# Shaping a nanobody against a Cytophagales glyoxalase

The target was a glyoxalase from Cytophagales, possibly a single domain of it. The site combined helical surfaces with neighboring loops, and the binder was a 116-residue nanobody.

Target sequence: MNQKDKWLLALRPEISTSPALNLAEEFQNSVLRPILKFQHERISALFQAHIQKRKVNLSGISLEARKDYVEAAFHKDLALRHQLIGLALALMTEKEWLAFSSDKELARRLNNLLVQRIQSTLP

Starting nanobody: EVQLVESGGGQVETGGSLRLSCQASGSNLRNFHGAWFRQRPGKEREFVATIAAFTGRITYGSSVKGRFTISRDNAKSTVYLQMNSLKPEDTAVYYCYALTSSGKSWGQGTQVTVSS

In silico complex, binder last:
Amino acid sequence: MNQKDKWLLALRPEISTSPALNLAEEFQNSVLRPILKFQHERISALFQAHIQKRKVNLSGISLEARKDYVEAAFHKDLALRHQLIGLALALMTEKEWLAFSSDKELARRLNNLLVQRIQSTLP
Amino acid sequence: EVQLVESGGGQVETGGSLRLSCQASGSNLRNFHGAWFRQRPGKEREFVATIAAFTGRITYGSSVKGRFTISRDNAKSTVYLQMNSLKPEDTAVYYCYALTSSGKSWGQGTQVTVSS
């Protein structure tokens, strides 16, 4: 394992999780969740920049409507989606990148976690 | 389907060492979570050690930490357990476990007997 990968693993915060039922869940819990927790403030900042640029005001609508907005924006705004995905990809080790790039299920899990994390930042 | 075969068990004196091997065979073994469990006489199967599929993070049971070392050779699809400073309490059937893309798999077990 090269020095960069050692640093990337060392950056990750501790996260309490249940034993994994399958490899996709293990990847999610040991790779994706720690990386997204580490990147939390930048993920939030990118979303805030997105809504400011589009002049969207979410404060006057229900929490459910705000959550629906996040999900729709993530799926419809290609630039935002790729910026958010890039934050996670940049912090994967070589082994993790190879696993991620070869399994569509891991990509789906990353998308879901990003949406959920942004939704959790809503007032 | 993945098959796991343990080897390296046997009888050893207190303070001795043994190395267990677990060779996985089957399809799609590029990434796998490896582990060792043991079942002592009259007791339930208990956790001994794990090595994570992607991060390589290693975790030990409290009773073996510092004495046992888990490792993995991905090229050979093999997981090892180096057992040092063995005690009579380590006498058990040791089971290999793997989580692969095909799901969970268990080996048949290998007997380790530590004599006083």

Numbering runs sequentially along each chain, without an antibody scheme. The structures were computed, so every effect on binding is a prediction rather than a measurement. At each step, a script made substitutions in the baseline, the best nanobody up to that point.

## Asn31Thr/Ala52Ser/Ser101Met

We began at the fringe of the interface. In CDR1, Asn31 grazed target Leu23, Lys95 and Ala99; Ala52 in CDR2 brushed target Glu26, and Ser101 in CDR3 brushed target Leu23. The variant came out far behind in the prediction. It had no reliable docking position, which such faint original contacts do not explain.

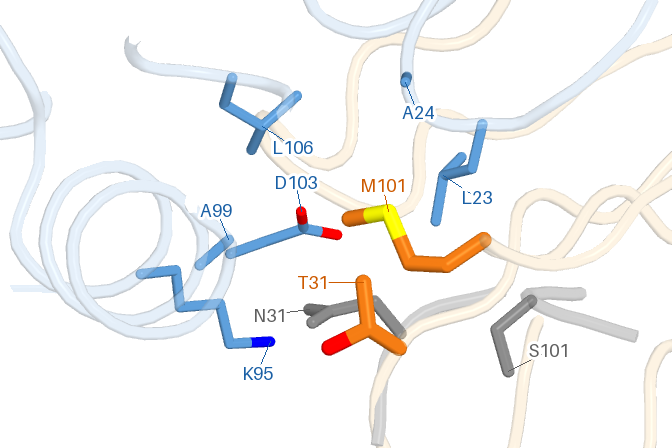
Ser101Met and Asn31Thr near target Leu23, Lys95 and Ala99, with old side chains gray, new ones orange and target residues blue. In every panel, a dashed line is a polar contact in that particular model; the text goes by what most predictions agree on, which may be fewer bonds.

## His33Lys/Phe54Ile

His33 in CDR1 hydrogen-bonded to target Glu26 and rested against it, while Phe54 in CDR2 nestled among target Leu23, Glu26, Phe27 and Ala99. Predicted affinity decreased sharply. The complex became uncertain, perhaps for want of the aromatic ring, although either substitution could have been responsible.

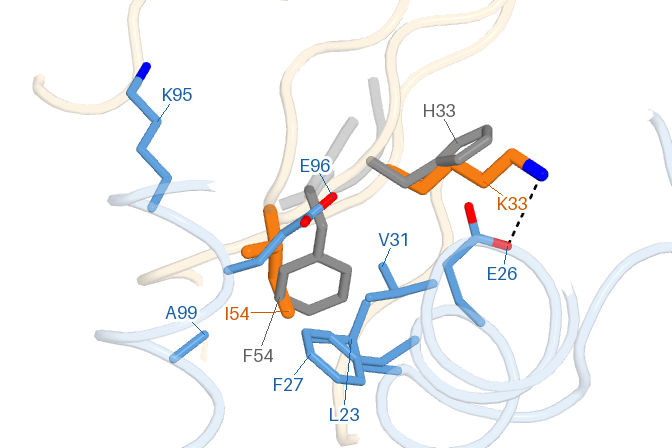
Phe54Ile and His33Lys with target Leu23, Glu26, Phe27 and Ala99.

## Phe32Pro

Phe32 in CDR1 only skimmed target Leu23. With proline there, the nanobody was much less likely to bind, by the model. No convincing complex emerged; proline restricts the backbone and may have distorted the loop beside His33.

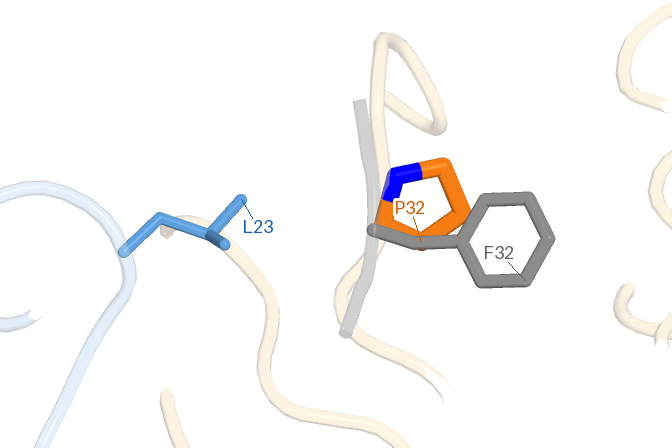
Phe32Pro beside target Leu23.

## Gly56Asp/Arg57Thr

In CDR2, Gly56 had no lasting partner, and Arg57 formed a salt bridge with target Glu14. The pair came out ahead in the prediction and became the baseline. Asp56 now made a salt bridge with target Lys95, while Thr57 had no stable contact. An acid plausibly suited this spot because Lys95 also lay near the positive charge of the nanobody's framework Arg72, though neither substitution was tested alone.

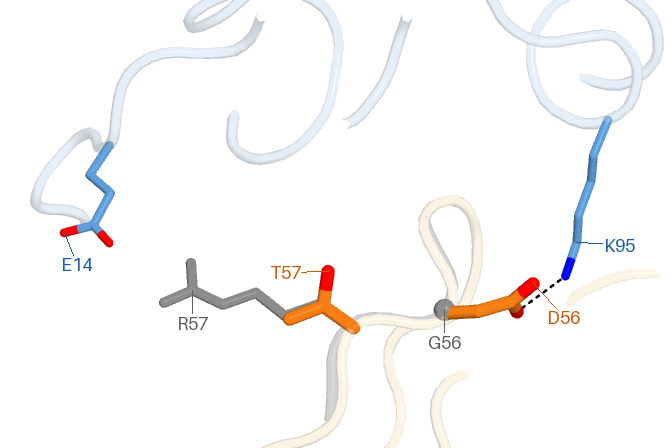
Gly56Asp and Arg57Thr with target Glu14 and Lys95.

## Phe54Met

Here Phe54 alone changed, in its niche among target Leu23, Glu26, Phe27 and Ala99. The variant underperformed badly in silico and could not be placed with confidence. Methionine is hydrophobic too, but its flexible chain probably could not replace a flat, rigid ring.

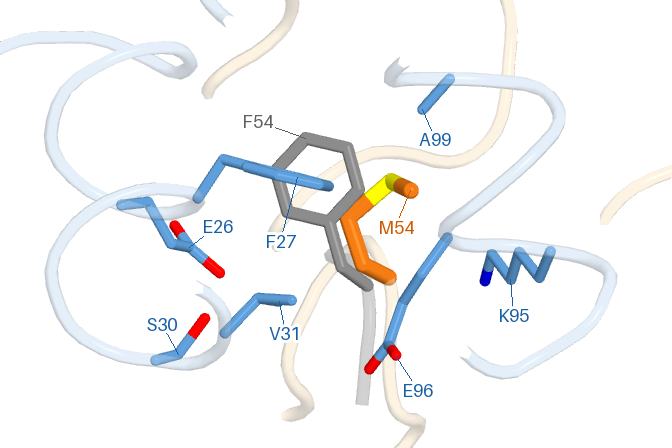
Phe54Met, laid onto the earlier design's pose, near target Glu26, Phe27 and Ala99.

## Phe54Ala

The same ring, lying against target Leu23 and Phe27, was next trimmed to a methyl group. Predicted affinity decreased steeply. The binding position was again unresolved, presumably because alanine left the hydrophobic niche unfilled.

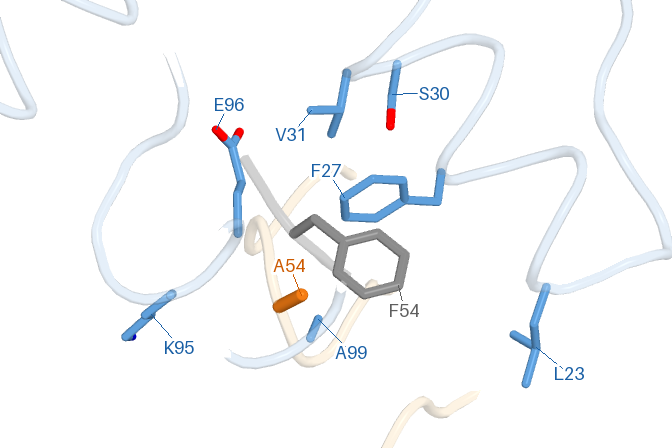
Phe54Ala near target Leu23, Phe27 and Ala99.

## His33Arg

His33 still held its hydrogen bond and packing with target Glu26. The arginine version outperformed the baseline in silico and replaced it. Arg33 kept the packing and formed a salt bridge with Glu26, its reliably charged guanidinium likely making a better partner for the carboxylate. The earlier lysine had come with Phe54Ile, so it could not tell us whether charge alone sufficed.

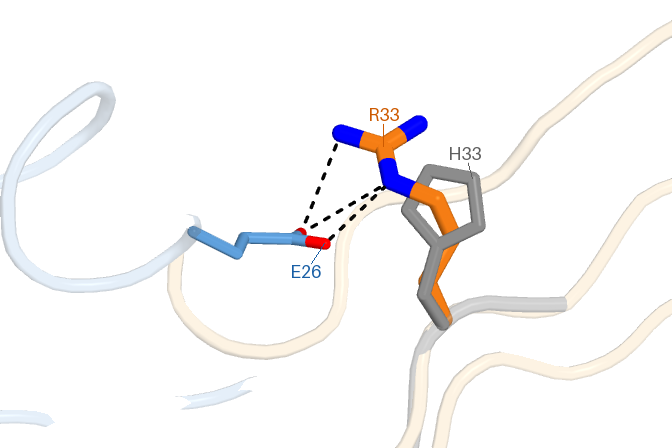
His33Arg with target Glu26.

## Thr100Asn

Thr100 in CDR3 made glancing contact with target Leu23. This variant came out behind in the prediction. Asn100 touched Leu23 just as lightly, but the neighboring nanobody residue, Leu99, stopped packing against it. The branched threonine may have helped hold the loop in shape.

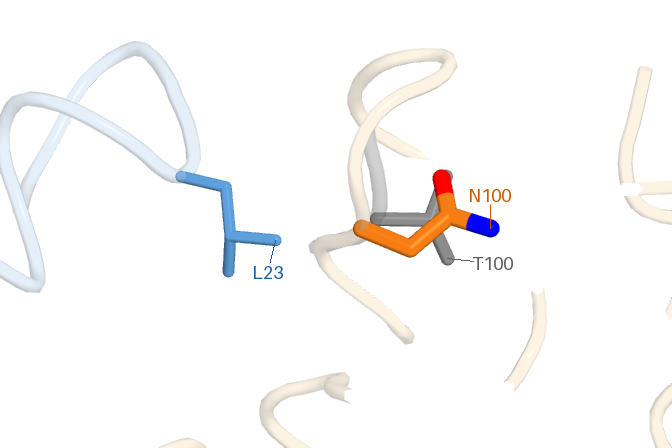
Thr100Asn beside target Leu23.

## Ala53Trp/Thr55Asp

These CDR2 positions flanked Phe54. The backbone of Ala53 hydrogen-bonded to target Glu26 and Lys95, and Thr55 leaned on target Leu9 and Ser30. By the model, binding became far less likely. No dependable arrangement was found: tryptophan may have crowded the backbone bonds, or aspartate may have been ill suited beside a leucine.

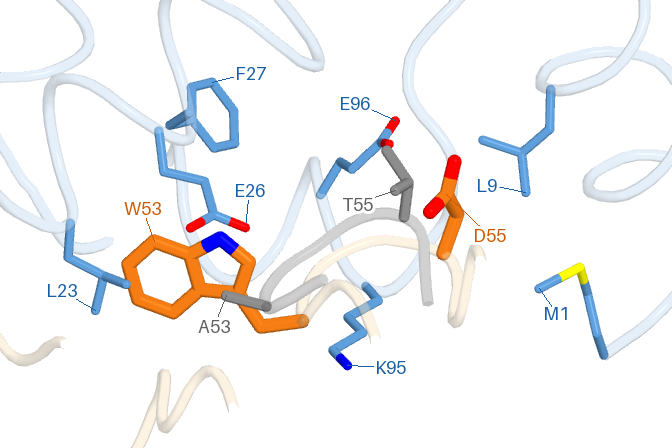
Thr55Asp and Ala53Trp, laid onto the earlier design's pose, near target Leu9, Glu26 and Lys95.

## Ala53Phe/Thr55Ile/Ser101Arg

Ala53, bonded to target Glu26 and Lys95, and Thr55, against target Leu9 and Ser30, changed again, joined by Ser101 near target Leu23. The trio fell far behind in the prediction. Its placement was unclear. Bulk at nanobody position 53 was a shared suspect with the previous step, but was never isolated.

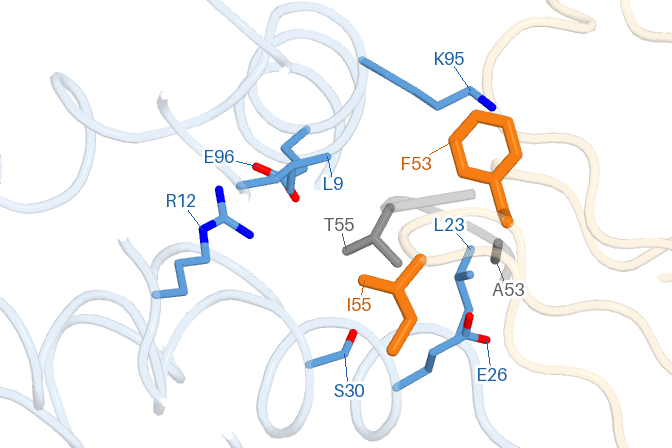
Thr55Ile and Ala53Phe near target Leu9, Glu26, Ser30 and Lys95.

## Asn31Trp/Ala52Leu/Ser101His

We returned to the fringe: Asn31 near target Leu23, Lys95 and Ala99, Ala52 near target Glu26, and Ser101 near target Leu23. Predicted affinity increased, and all three substitutions were carried forward.

Trp31 now lay against target Lys95, Leu98 and Ala99, Leu52 against target Thr17 and Glu26, and His101 against target Leu23. Elsewhere, Arg33 gained hydrogen bonds to the backbone of target Thr17 and Ser18, and Thr55 reached target Ile15. Larger side chains apparently filled gaps, although the first step suggested that the particular residues mattered.

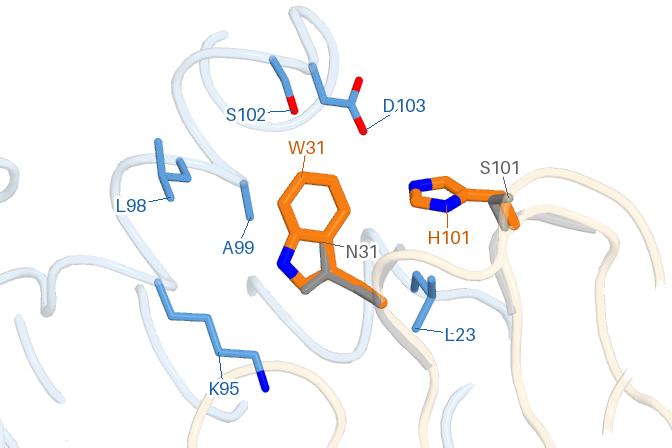
Asn31Trp and Ser101His with target Leu23, Lys95, Leu98 and Ala99.

## Phe54Tyr/Leu99Trp

Phe54 occupied its usual niche by target Phe27, and Leu99 in CDR3 rested on target Ala20, Asn22 and Leu23. The enlarged pair underperformed heavily in silico. Tyr54 still met target Leu23, Phe27 and Ala99, with a backbone hydrogen bond to Glu26 in place of packing, and Trp99 added target Leu21. However, Arg33 lost its bonds to the target loop and its packing on Glu26. Extra bulk at either position may have shifted the fit.

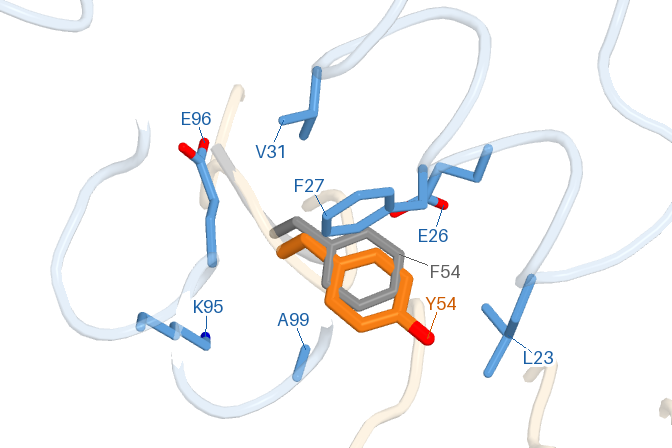
Phe54Tyr among target Leu23, Glu26, Phe27 and Ala99.

## Thr59Asn

Thr59 in CDR2 hydrogen-bonded to target Thr17. Predicted affinity was essentially unchanged, so the baseline stayed. Asn59 kept the bond and also packed against Thr17, while nanobody Thr57 picked up target Ile15. Either small polar residue seemed adequate.

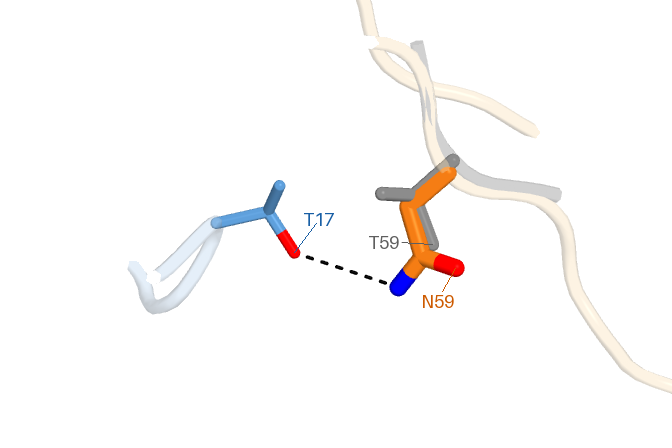
Thr59Asn with target Thr17.

## Arg33Leu/Ala53Gly

Arg33 linked target Glu26 to the backbone of target Thr17 and Ser18, while Ala53 bonded to target Glu26 and Lys95. The variant was far less likely to bind, by the model, and had no well-defined pose. Leucine could supply none of arginine's polar bonds, and glycine may have loosened CDR2.

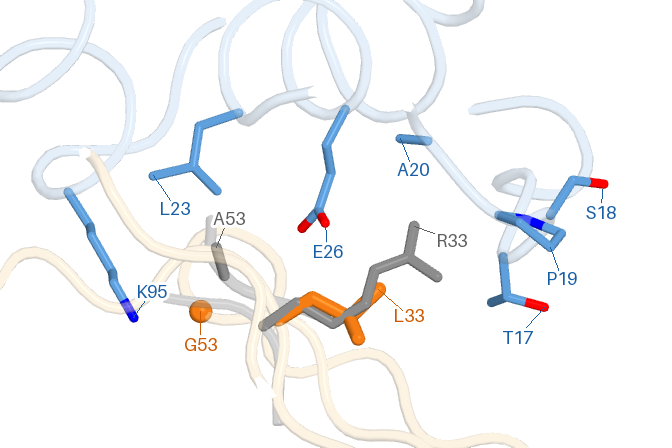
Arg33Leu and Ala53Gly, laid onto the earlier design's pose, near target Thr17, Ser18, Glu26 and Lys95.

## Thr57Asn/Leu99Ala

By now Thr57 packed against target Thr17, and Leu99 covered target Ala20, Asn22 and Leu23. This pair came out a long way behind in the prediction. Asn57 found no steady partner, and Ala99 merely brushed target Leu23. Arg33 and Leu52 also lost their hold on the target loop, suggesting that these contacts supported one another.

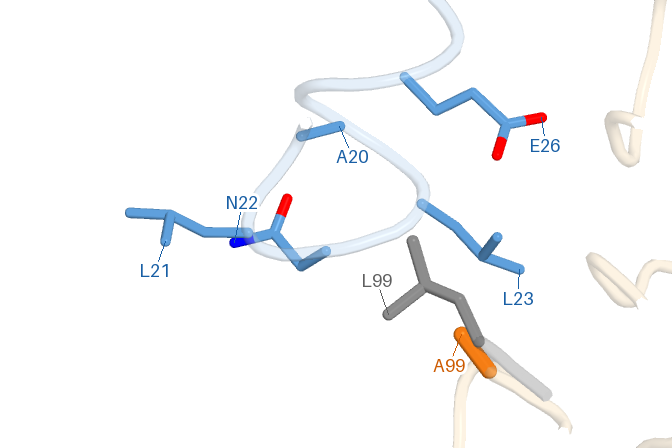
Leu99Ala near target Ala20, Asn22 and Leu23.

## Leu52Ser

Leu52 sat against target Thr17 and Glu26. With serine, predicted affinity decreased. Only a faint touch on Glu26 remained; Arg33 lost its bonds to the target backbone, and Thr55 let go of target Ile15. This reversed several gains that had arrived with leucine, implying that its bulk steadied the contact with the target loop.

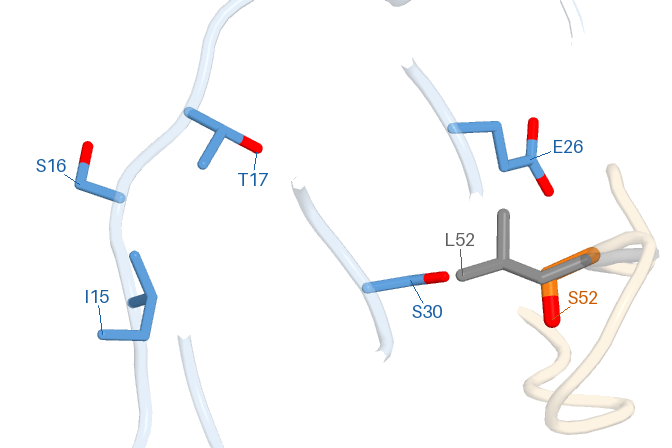
Leu52Ser near target Ile15, Thr17 and Glu26.

## Arg30Tyr

Arg30 in CDR1 just reached target Leu98. The tyrosine variant underperformed in silico. Tyr30 made no persistent contact, while Arg33 lost its bond to target Thr17 and Thr55 its packing on target Ile15. The local contacts did not explain these distant losses.

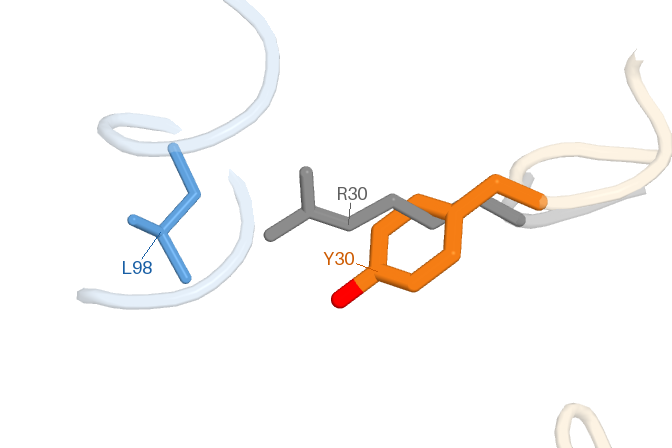
Arg30Tyr near target Leu98.

## The resulting nanobody

The best design carried Asn31Trp/His33Arg/Ala52Leu/Gly56Asp/Arg57Thr/Ser101His. It came out far ahead of the start in the prediction, with a confidently modeled interface.

Final sequence: EVQLVESGGGQVETGGSLRLSCQASGSNLRWFRGAWFRQRPGKEREFVATILAFTDTITYGSSVKGRFTISRDNAKSTVYLQMNSLKPEDTAVYYCYALTHSGKSWGQGTQVTVSS

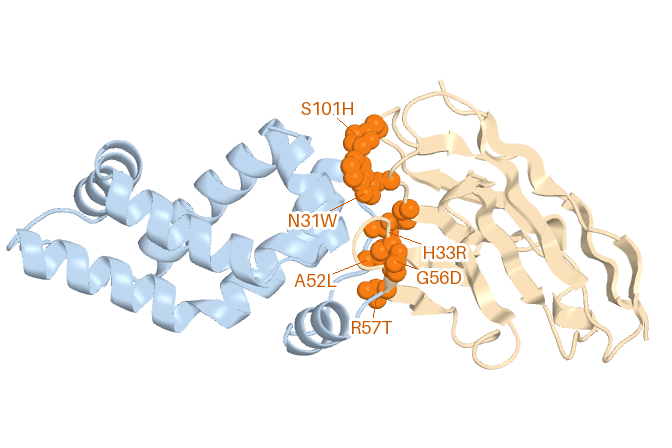
The whole final complex, with the target pale blue, the nanobody pale orange and side chains that differ from the start as orange spheres.

## What this target wants from a binder

The predictions favored two anchors on the nanobody: Phe54 among target Leu23, Glu26, Phe27 and Ala99, and Arg33 pairing with target Glu26 while bonding to the backbone of Thr17 and Ser18. Beside them, the favored design kept a small Ala53 close enough for backbone hydrogen bonds, Thr55 against target Leu9, Ile15 and Ser30, and an acidic Asp56 facing target Lys95.

Around that core, the predictions favored fitted packing: nanobody Leu52 and Thr57 on target Thr17, and nanobody Leu99 and His101 on target Leu23. Trp31 covered target Lys95, Leu98 and Ala99, though its own contribution was never isolated. Nanobody position 59 accepted threonine or asparagine.

They argued against replacing the nanobody's Phe54, putting serine at 52 or proline at 32, and, less certainly because other substitutions came along, resizing its Ala53 or Leu99. Even lightly engaged Arg30 and Thr100 were better kept than exchanged for the residues tried. Above all, the predictions favored added contacts that left Arg33's network intact.